# Reading a minibinder interface on a DUF2384 protein

An aspartate stood out at this binding site, its negative charge set right beside a nonpolar patch of leucines and alanines. It belonged to the target, a bacterial DUF2384 domain-containing protein, which was paired with an 85-residue minibinder. All structures were modeled, so every effect on binding described here is a prediction and not a measurement.

Target sequence: MAPMSRIDLVKHGVPPEALGLLAADMGITREQLYVTLGVPRATMERKVRQHRRLNQDESERVVGVARLVGQVEQMVRDSGDPDGFDAARWTASWLQRSLPALGGARPGELMDTAEGREIVSGLVAQMQSGAYA

Starting binder sequence: MLSREEKIEQARVILRELADQVDEEEGRELMEAFERAVDSGSGEAIEELQKKYDRIIDRHDFSEEFVALANMAFRVFLRFLRRGR

The predicted pose of the binder on its target:
Amino acid sequence: MAPMSRIDLVKHGVPPEALGLLAADMGITREQLYVTLGVPRATMERKVRQHRRLNQDESERVVGVARLVGQVEQMVRDSGDPDGFDAARWTASWLQRSLPALGGARPGELMDTAEGREIVSGLVAQMQSGAYA
Amino acid sequence: MLSREEKIEQARVILRELADQVDEEEGRELMEAFERAVDSGSGEAIEELQKKYDRIIDRHDFSEEFVALANMAFRVFLRFLRRGR
Repeated sequence: MAPMSRIDLVKHGVPPEALGLLAADMGITREQLYVTLGVPRATMERKVRQHRRLNQDESERVVGVARLVGQVEQMVRDSGDPDGFDAARWTASWLQRSLPALGGARPGELMDTAEGREIVSGLVAQMQSGAYA
Repeated sequence: MLSREEKIEQARVILRELADQVDEEEGRELMEAFERAVDSGSGEAIEELQKKYDRIIDRHDFSEEFVALANMAFRVFLRFLRRGR
């Protein structure tokens, strides 16, 4: 039965299991993920050990990175042959690349704020548009 | 780094979240297909799980946030099973 308003995972809190899975998906360590998320390692590792849900702010950060990976995956699917392309690993590598559009900063440096995540999402969208042009 | 058992268990937790948001029969069928894929590792069981997952995502109005996390968990799980790691 579908209730009136549901599936608000961010307000309920993302399960800490997502941290290890996202890091594994992206081919990075949990420590590297925490840097990208802008969250303290000790706090997050404690939540992982204790199976405690992430708070709303932490959850929004994890979801933001997962959504970016999903955006890249969809872009590749829309552009042609997704076989052999690892969207998550590509995203992890790309987040570390110095970009002229960011004045030499790396997109990963922007992922710790909602505004930064929107900027990075916009850059990914521009890459898709350029691929068609 | 996650061990084989940890990857399976962590994916199970996230897929259980999805299963709990749909009707009882649909959720049970998903988790049974998940366990069959874990137990056998066969391409047929994996394909069956994939179809049930896709149907659930397509038939329900999950938030983009939940779909992103569920897809991520599913992707990690399938990658592990297909490689036998």

That aspartate was the target's D25. The binder's helix 4 ran past it and across the target's L9, V14, L21 and V63, while helix 1 lay against the target's P15, E17 and A18. Each trial mutated the working design, meaning the best binder so far, which at first was the starting sequence.

## Helix 4 and the nonpolar patch

In trial 1, the binder was modified through E65N, and its predicted affinity held steady. The helix 4 glutamate had rested against the target's V10 and V63. Asparagine kept V63, gave up V10 and hydrogen-bonded to the target's R67, which suggested that a neutral polar group could serve here. The working design stayed the same.

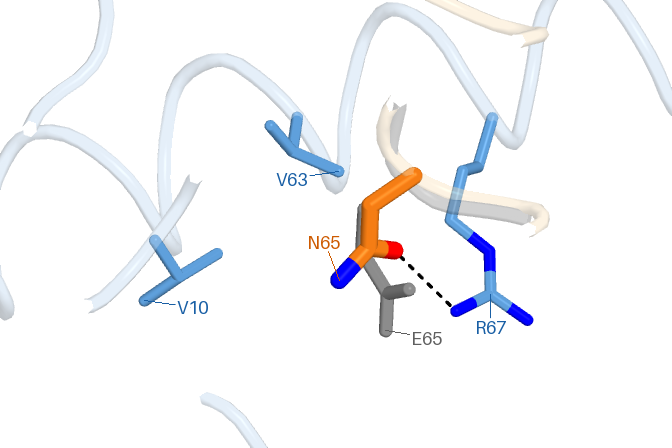
E65N, with the old side chain in gray, the new one in orange and the target's V10, V63 and R67 in blue. The close-ups each come from a single predicted structure, whose polar contacts are dashed; the text follows the consensus of the predictions, so the two can differ.

Trial 2, E65V, was worth a look because it impaired predicted binding. Valine touched the target's V10 and V63 just as glutamate had, so those contacts did not explain the loss. Since asparagine was tolerated, the position may have favored a polar group near the target's R67, or disliked a β-branched residue in its helix. Glutamate stayed.

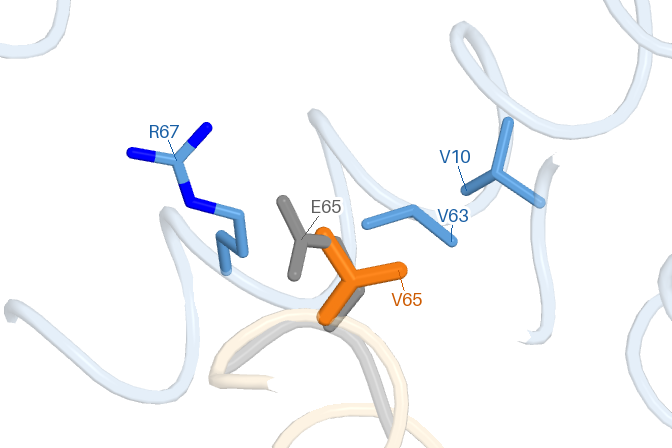
E65V beside the target's V10, V63 and R67.

In trial 3, the Q21N and V76A variant maintained its computed affinity. On helix 1, binder residue 21 moved from the target's I7 to M4. On helix 4, alanine still met the target's D25 but no longer reached L21, and the binder's M72 lost touch with D25. These contacts seemed dispensable, but neither mutation was kept.

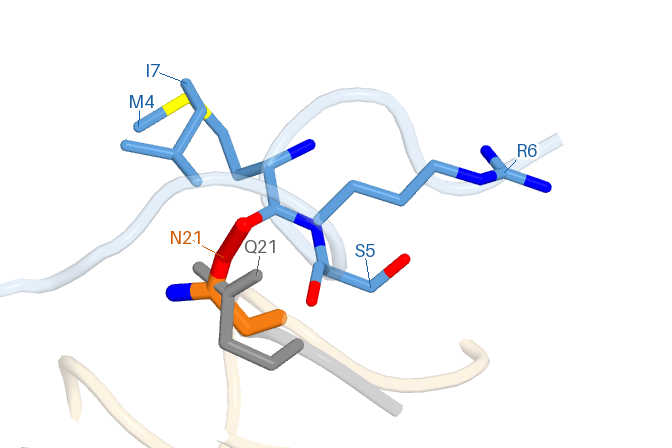
Q21N near the target's M4, S5, R6 and I7.

The short version for trial 4, V76Y, was worse predicted binding. Tyrosine retained valine's contacts with the target's L21 and D25 and added A24, while farther off the binder's E64 lost its salt bridge to the target's R67. The ring may have been too bulky to let helix 4 settle, so valine remained.

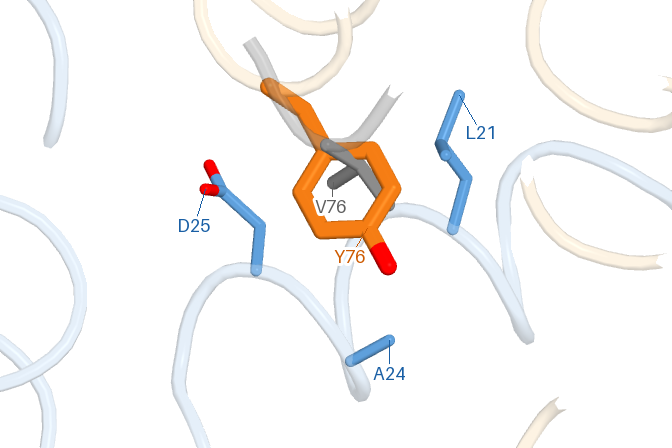
V76Y with the target's L21, A24 and D25.

Trial 5 altered helix 4 through L69M and A73M, and modeled affinity stayed level. M69 kept the target's L9 but traded V14 for V62 and V63. M73 leaned on the target's L21, which alanine had only grazed. Meanwhile helix 1 lost contacts with the target's E17 and A18, so gains and losses may have canceled. The pair was set aside.

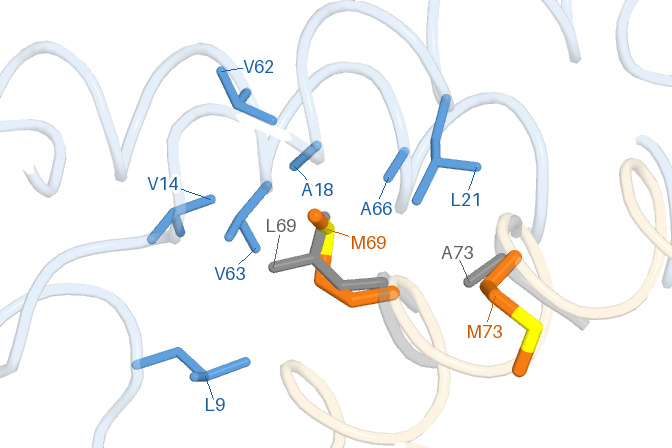
L69M and A73M among the target's L9, V14, L21, V62 and V63.

## Helix 1 beside the target's E17 and L21

Trial 6 combined Q10K and E64D, and was of interest because it did not move predicted binding. Lysine lay along the target's E17 and L21, as glutamine had. On helix 4, the shorter aspartate scarcely reached the target's R67 and lost the salt bridge, apparently at little cost. The working design was unchanged.

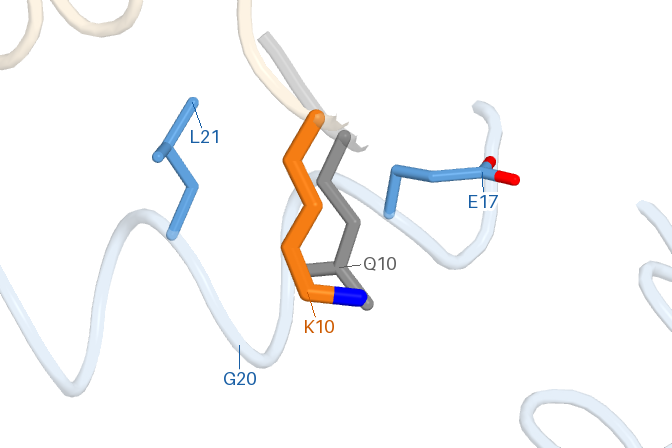
Q10K against the target's E17, G20 and L21.

In trial 7, the variant carrying Q10K alone preserved its expected affinity. Lysine again touched the target's E17 and L21, forming no salt bridge with the glutamate. Its neutrality here made it unlikely that it had masked a large penalty from E64D. Glutamine was retained.

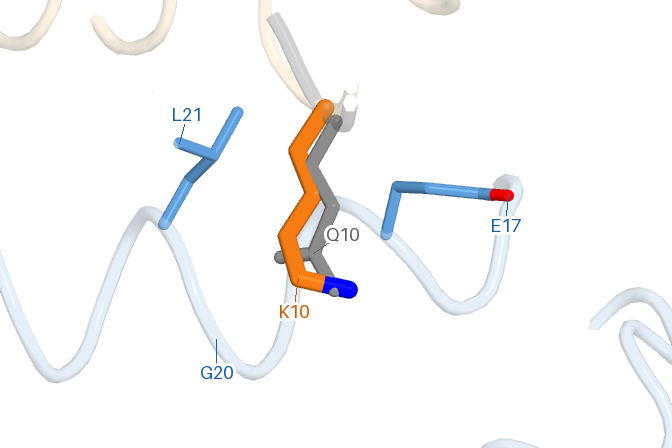
Q10K alone, with the target's E17, G20 and L21.

For Q10I in trial 8, the brief answer was that binding was predicted to weaken. Isoleucine met the same target residues, but the binder shifted, and its V13, I14 and E17 lost contact with the target's E17, A18 and P15, respectively. Glutamine and lysine are flexible and polar at the tip, whereas a stiff, branched side chain may have pushed helix 1 out of place. The mutation was dropped.

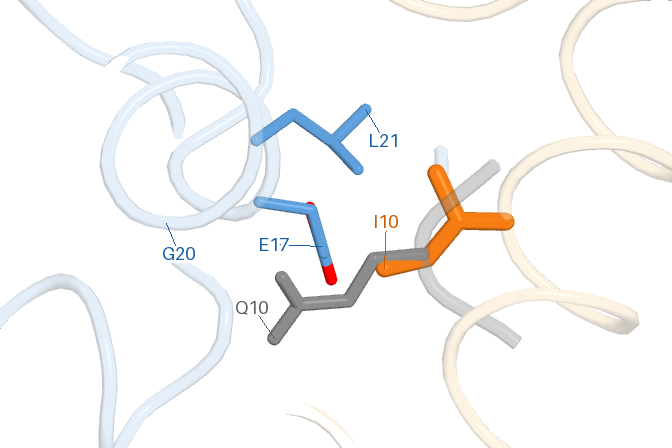
Q10I next to the target's E17, G20 and L21.

## The salt bridges

Trial 9 changed the binder through R75Y, and predicted affinity fell sharply. The helix 4 arginine had formed salt bridges with the target's D25 and E73. With tyrosine, the binder could not be placed reliably, so no new contacts could be read. Removing a positive charge from between these acids was the likely cause, although the ring's bulk could have contributed. Arginine stayed.

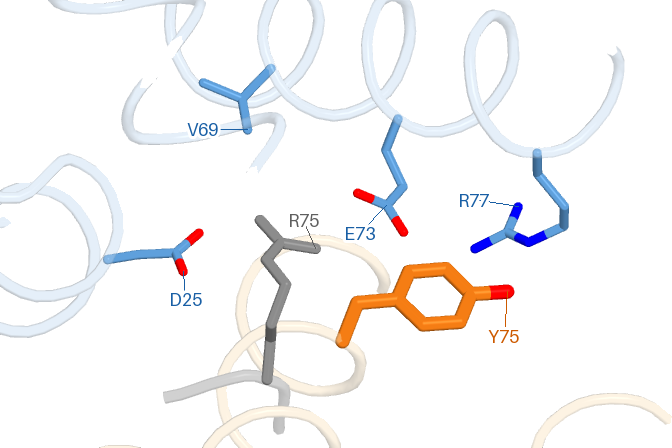
R75Y with the target's D25, V69, E73 and R77.

Trial 10, E17R with A68G, merited attention because it severely impaired modeled binding. The binder's E17 had touched the target's P15 and paired with R53, while its A68 had nestled against the target's A66 and R67. The variant had no trustworthy bound position. Arginine could have repelled R53, and glycine could have loosened helix 4, but the effects could not be separated. Both mutations were discarded.

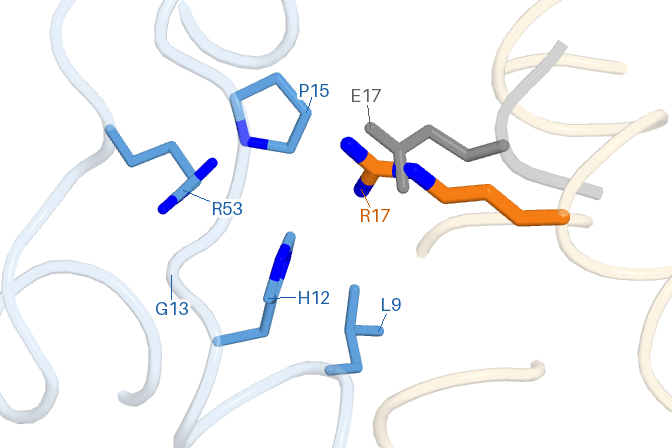
E17R near the target's H12, P15 and R53.

## The binder's N-terminus and the start of helix 4

In trial 11, the L2F variant's predicted affinity increased greatly. Leucine, in the N-terminal loop, had touched the target's G20, whereas phenylalanine lay against A24. The binder's K7 also reached A24 and its I14 gained the target's P15, although its F66 lost the target's I7. Small residues such as glycine and alanine leave a helix surface open, and the broad ring may have covered it better and helped seat helix 1. This became the working design.

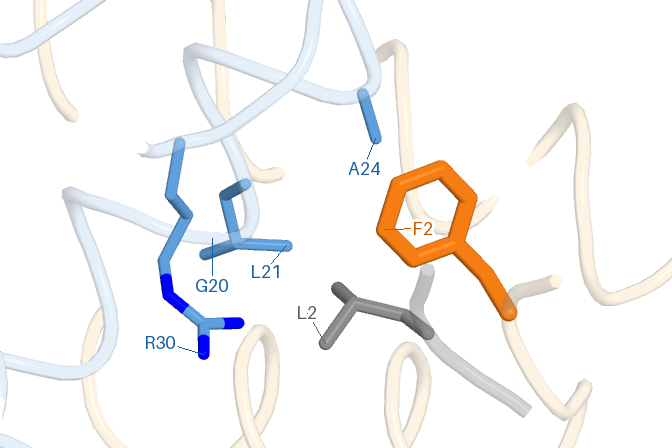
L2F by the target's G20, L21, A24 and R30.

The upshot of trial 12, F2L with Q10P, was much worse predicted binding. The restored leucine only brushed the target's G20 and A24. Proline still met the target's E17 and L21, but the binder's K7 lost A24, and its I14 and E17 both lost P15. Undoing L2F probably cost something, and proline may also have distorted helix 1. The working design kept F2 and Q10.

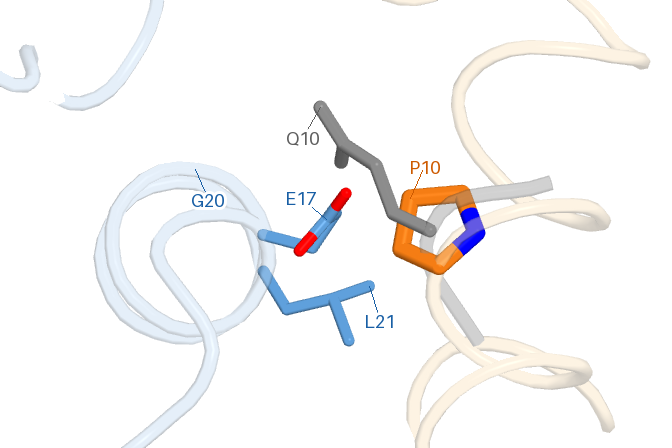
Q10P at the target's E17, G20 and L21.

Trial 13 reshaped the binder through F62I and F66L, and its computed affinity rose. Loop residue 62 had no lasting target contact before or after, and L66 on helix 4 touched the target's L9 just as phenylalanine had. The gains lay elsewhere: the binder's D61 formed a salt bridge with the target's R6, I14 reached L21, and R75 settled against E73. Smaller side chains may have allowed a closer fit, though neither mutation could take sole credit. Both joined L2F in the working design.

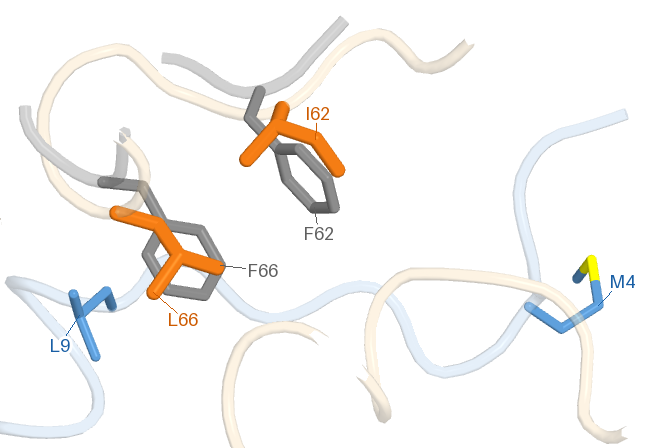
F66L and F62I with the target's M4 and L9.

## The polar rim

Trial 14, E65D with R79K, was instructive because it left predicted binding unmoved. D65 kept the target's V63, lost V10 and formed a salt bridge with R67, but also approached the like charge of D8. Farther along helix 4, K79 kept the salt bridge to the target's D86 while losing arginine's bridge to D25 and its hydrogen bonds to the backbone of A24 and D25. Neither mutation was adopted.

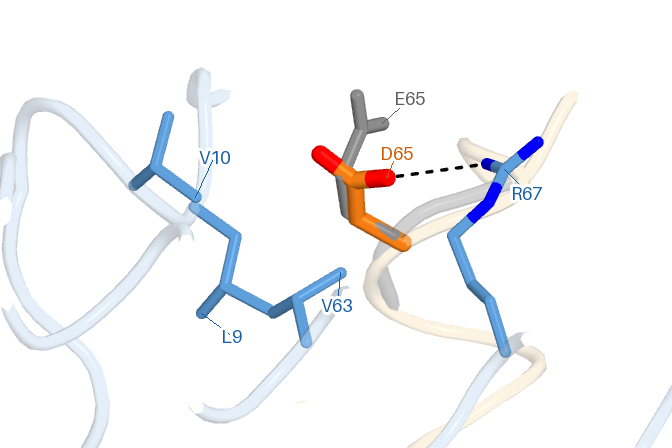
E65D among the target's L9, V10, V63 and R67.

In trial 15, the Q21N variant's modeled affinity was maintained. Glutamine had only skimmed the target's R6 and I7 in the working design, while asparagine touched I7 and hydrogen-bonded to its backbone. Elsewhere, the binder's R79 lost its bonds to the target's D25. The new hydrogen bond brought no evident net benefit, and Q21 stayed.

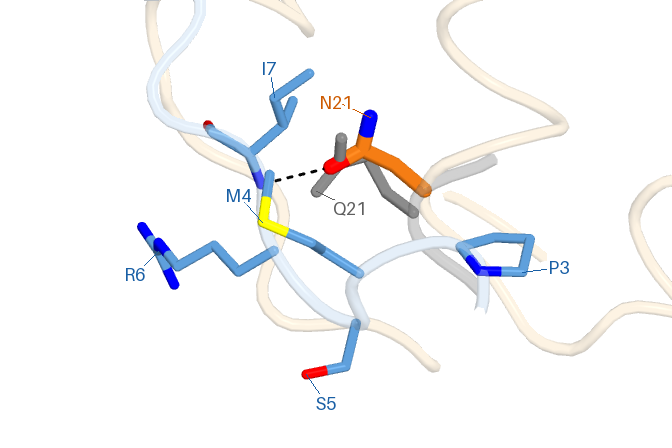
Q21N alongside the target's M4, S5, R6 and I7.

The summary for trial 16, A11S with E17Y, was no expected change in binding. Binder residue 11 hardly met the target's L21 in either form. Tyrosine gave up the salt bridge to the target's R53 but spread across I7, L9, H12 and P15, perhaps compensating through nonpolar contact. Losing that bridge alone therefore seemed unlikely to explain trial 10. The pair was not carried forward.

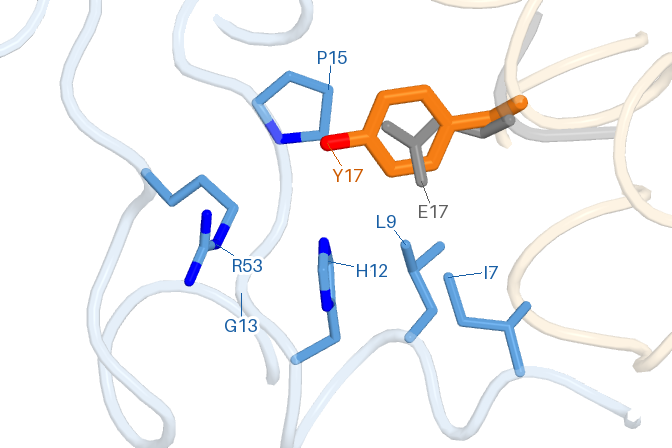
E17Y with the target's I7, L9, H12, P15 and R53.

Trial 17 varied the binder through Q21N and D61G, and expected affinity held steady. Asparagine now rested on the target's S5. Glycine removed the loop's salt bridge to the target's R6 and came only faintly near S5. This argued against that bridge being the main source of the gain in trial 13. The working design stood.

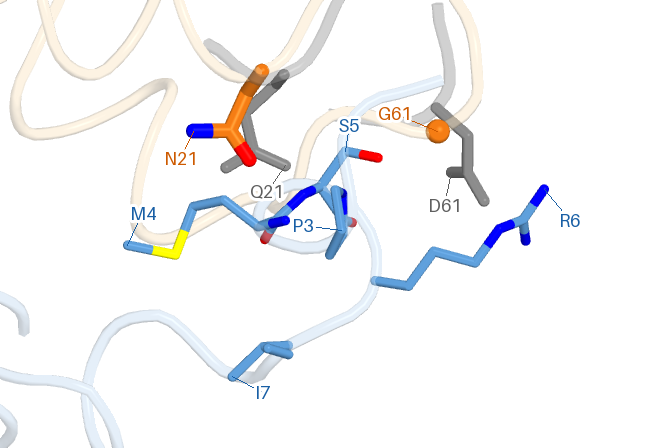
Q21N and D61G near the target's S5, R6 and I7.

Trial 18, R79K alone, deserved a look because it made no real difference to predicted binding. Lysine again kept the salt bridge to the target's D86, remained near the like charge of R89 and lost the bonds to A24 and D25. Arginine's richer hydrogen bonding thus appeared unnecessary here, but with nothing gained, R79 was retained.

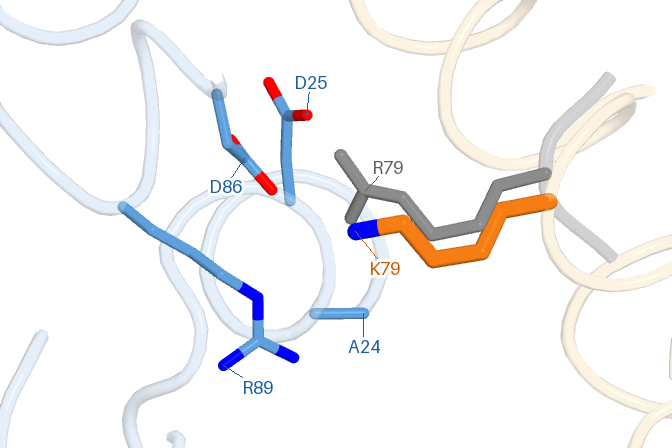
R79K with the target's A24, D25, D86 and R89.

## The whole interface

The best design overall came from trial 13 and carried L2F, F62I and F66L. It was predicted to bind far better than the starting binder, with a confidently modeled interface.

Final binder sequence: MFSREEKIEQARVILRELADQVDEEEGRELMEAFERAVDSGSGEAIEELQKKYDRIIDRHDISEELVALANMAFRVFLRFLRRGR

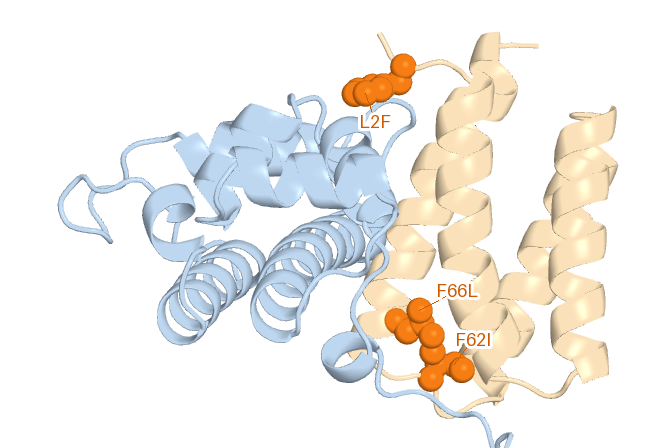
The final complex, with the target in pale blue, the binder in pale orange and the side chains that differ from the start as orange spheres.

The predictions favored a nonpolar center, with the binder's I14, L66, L69 and M72 covering the target's L9, V14, A18 and L21. At its edge they favored arginine at binder position 75, between the target's D25 and E73. Phenylalanine at position 2 gave the largest gain, although its own contact with the target's A24 was not a firm feature of the final model. Aliphatic residues at 62 and 66, tested only together, did better than phenylalanines.

Binder position 10 suited a flexible polar side chain, 65 a polar or acidic one, and 76 a small nonpolar one. Position 79 accepted either arginine or lysine, and the salt bridges from 17, 61 and 64 appeared replaceable or dispensable. The predictions argued against tyrosine at 75 or 76, isoleucine at 10 and valine at 65, and against combining E17R with A68G or Q10P with the loss of F2.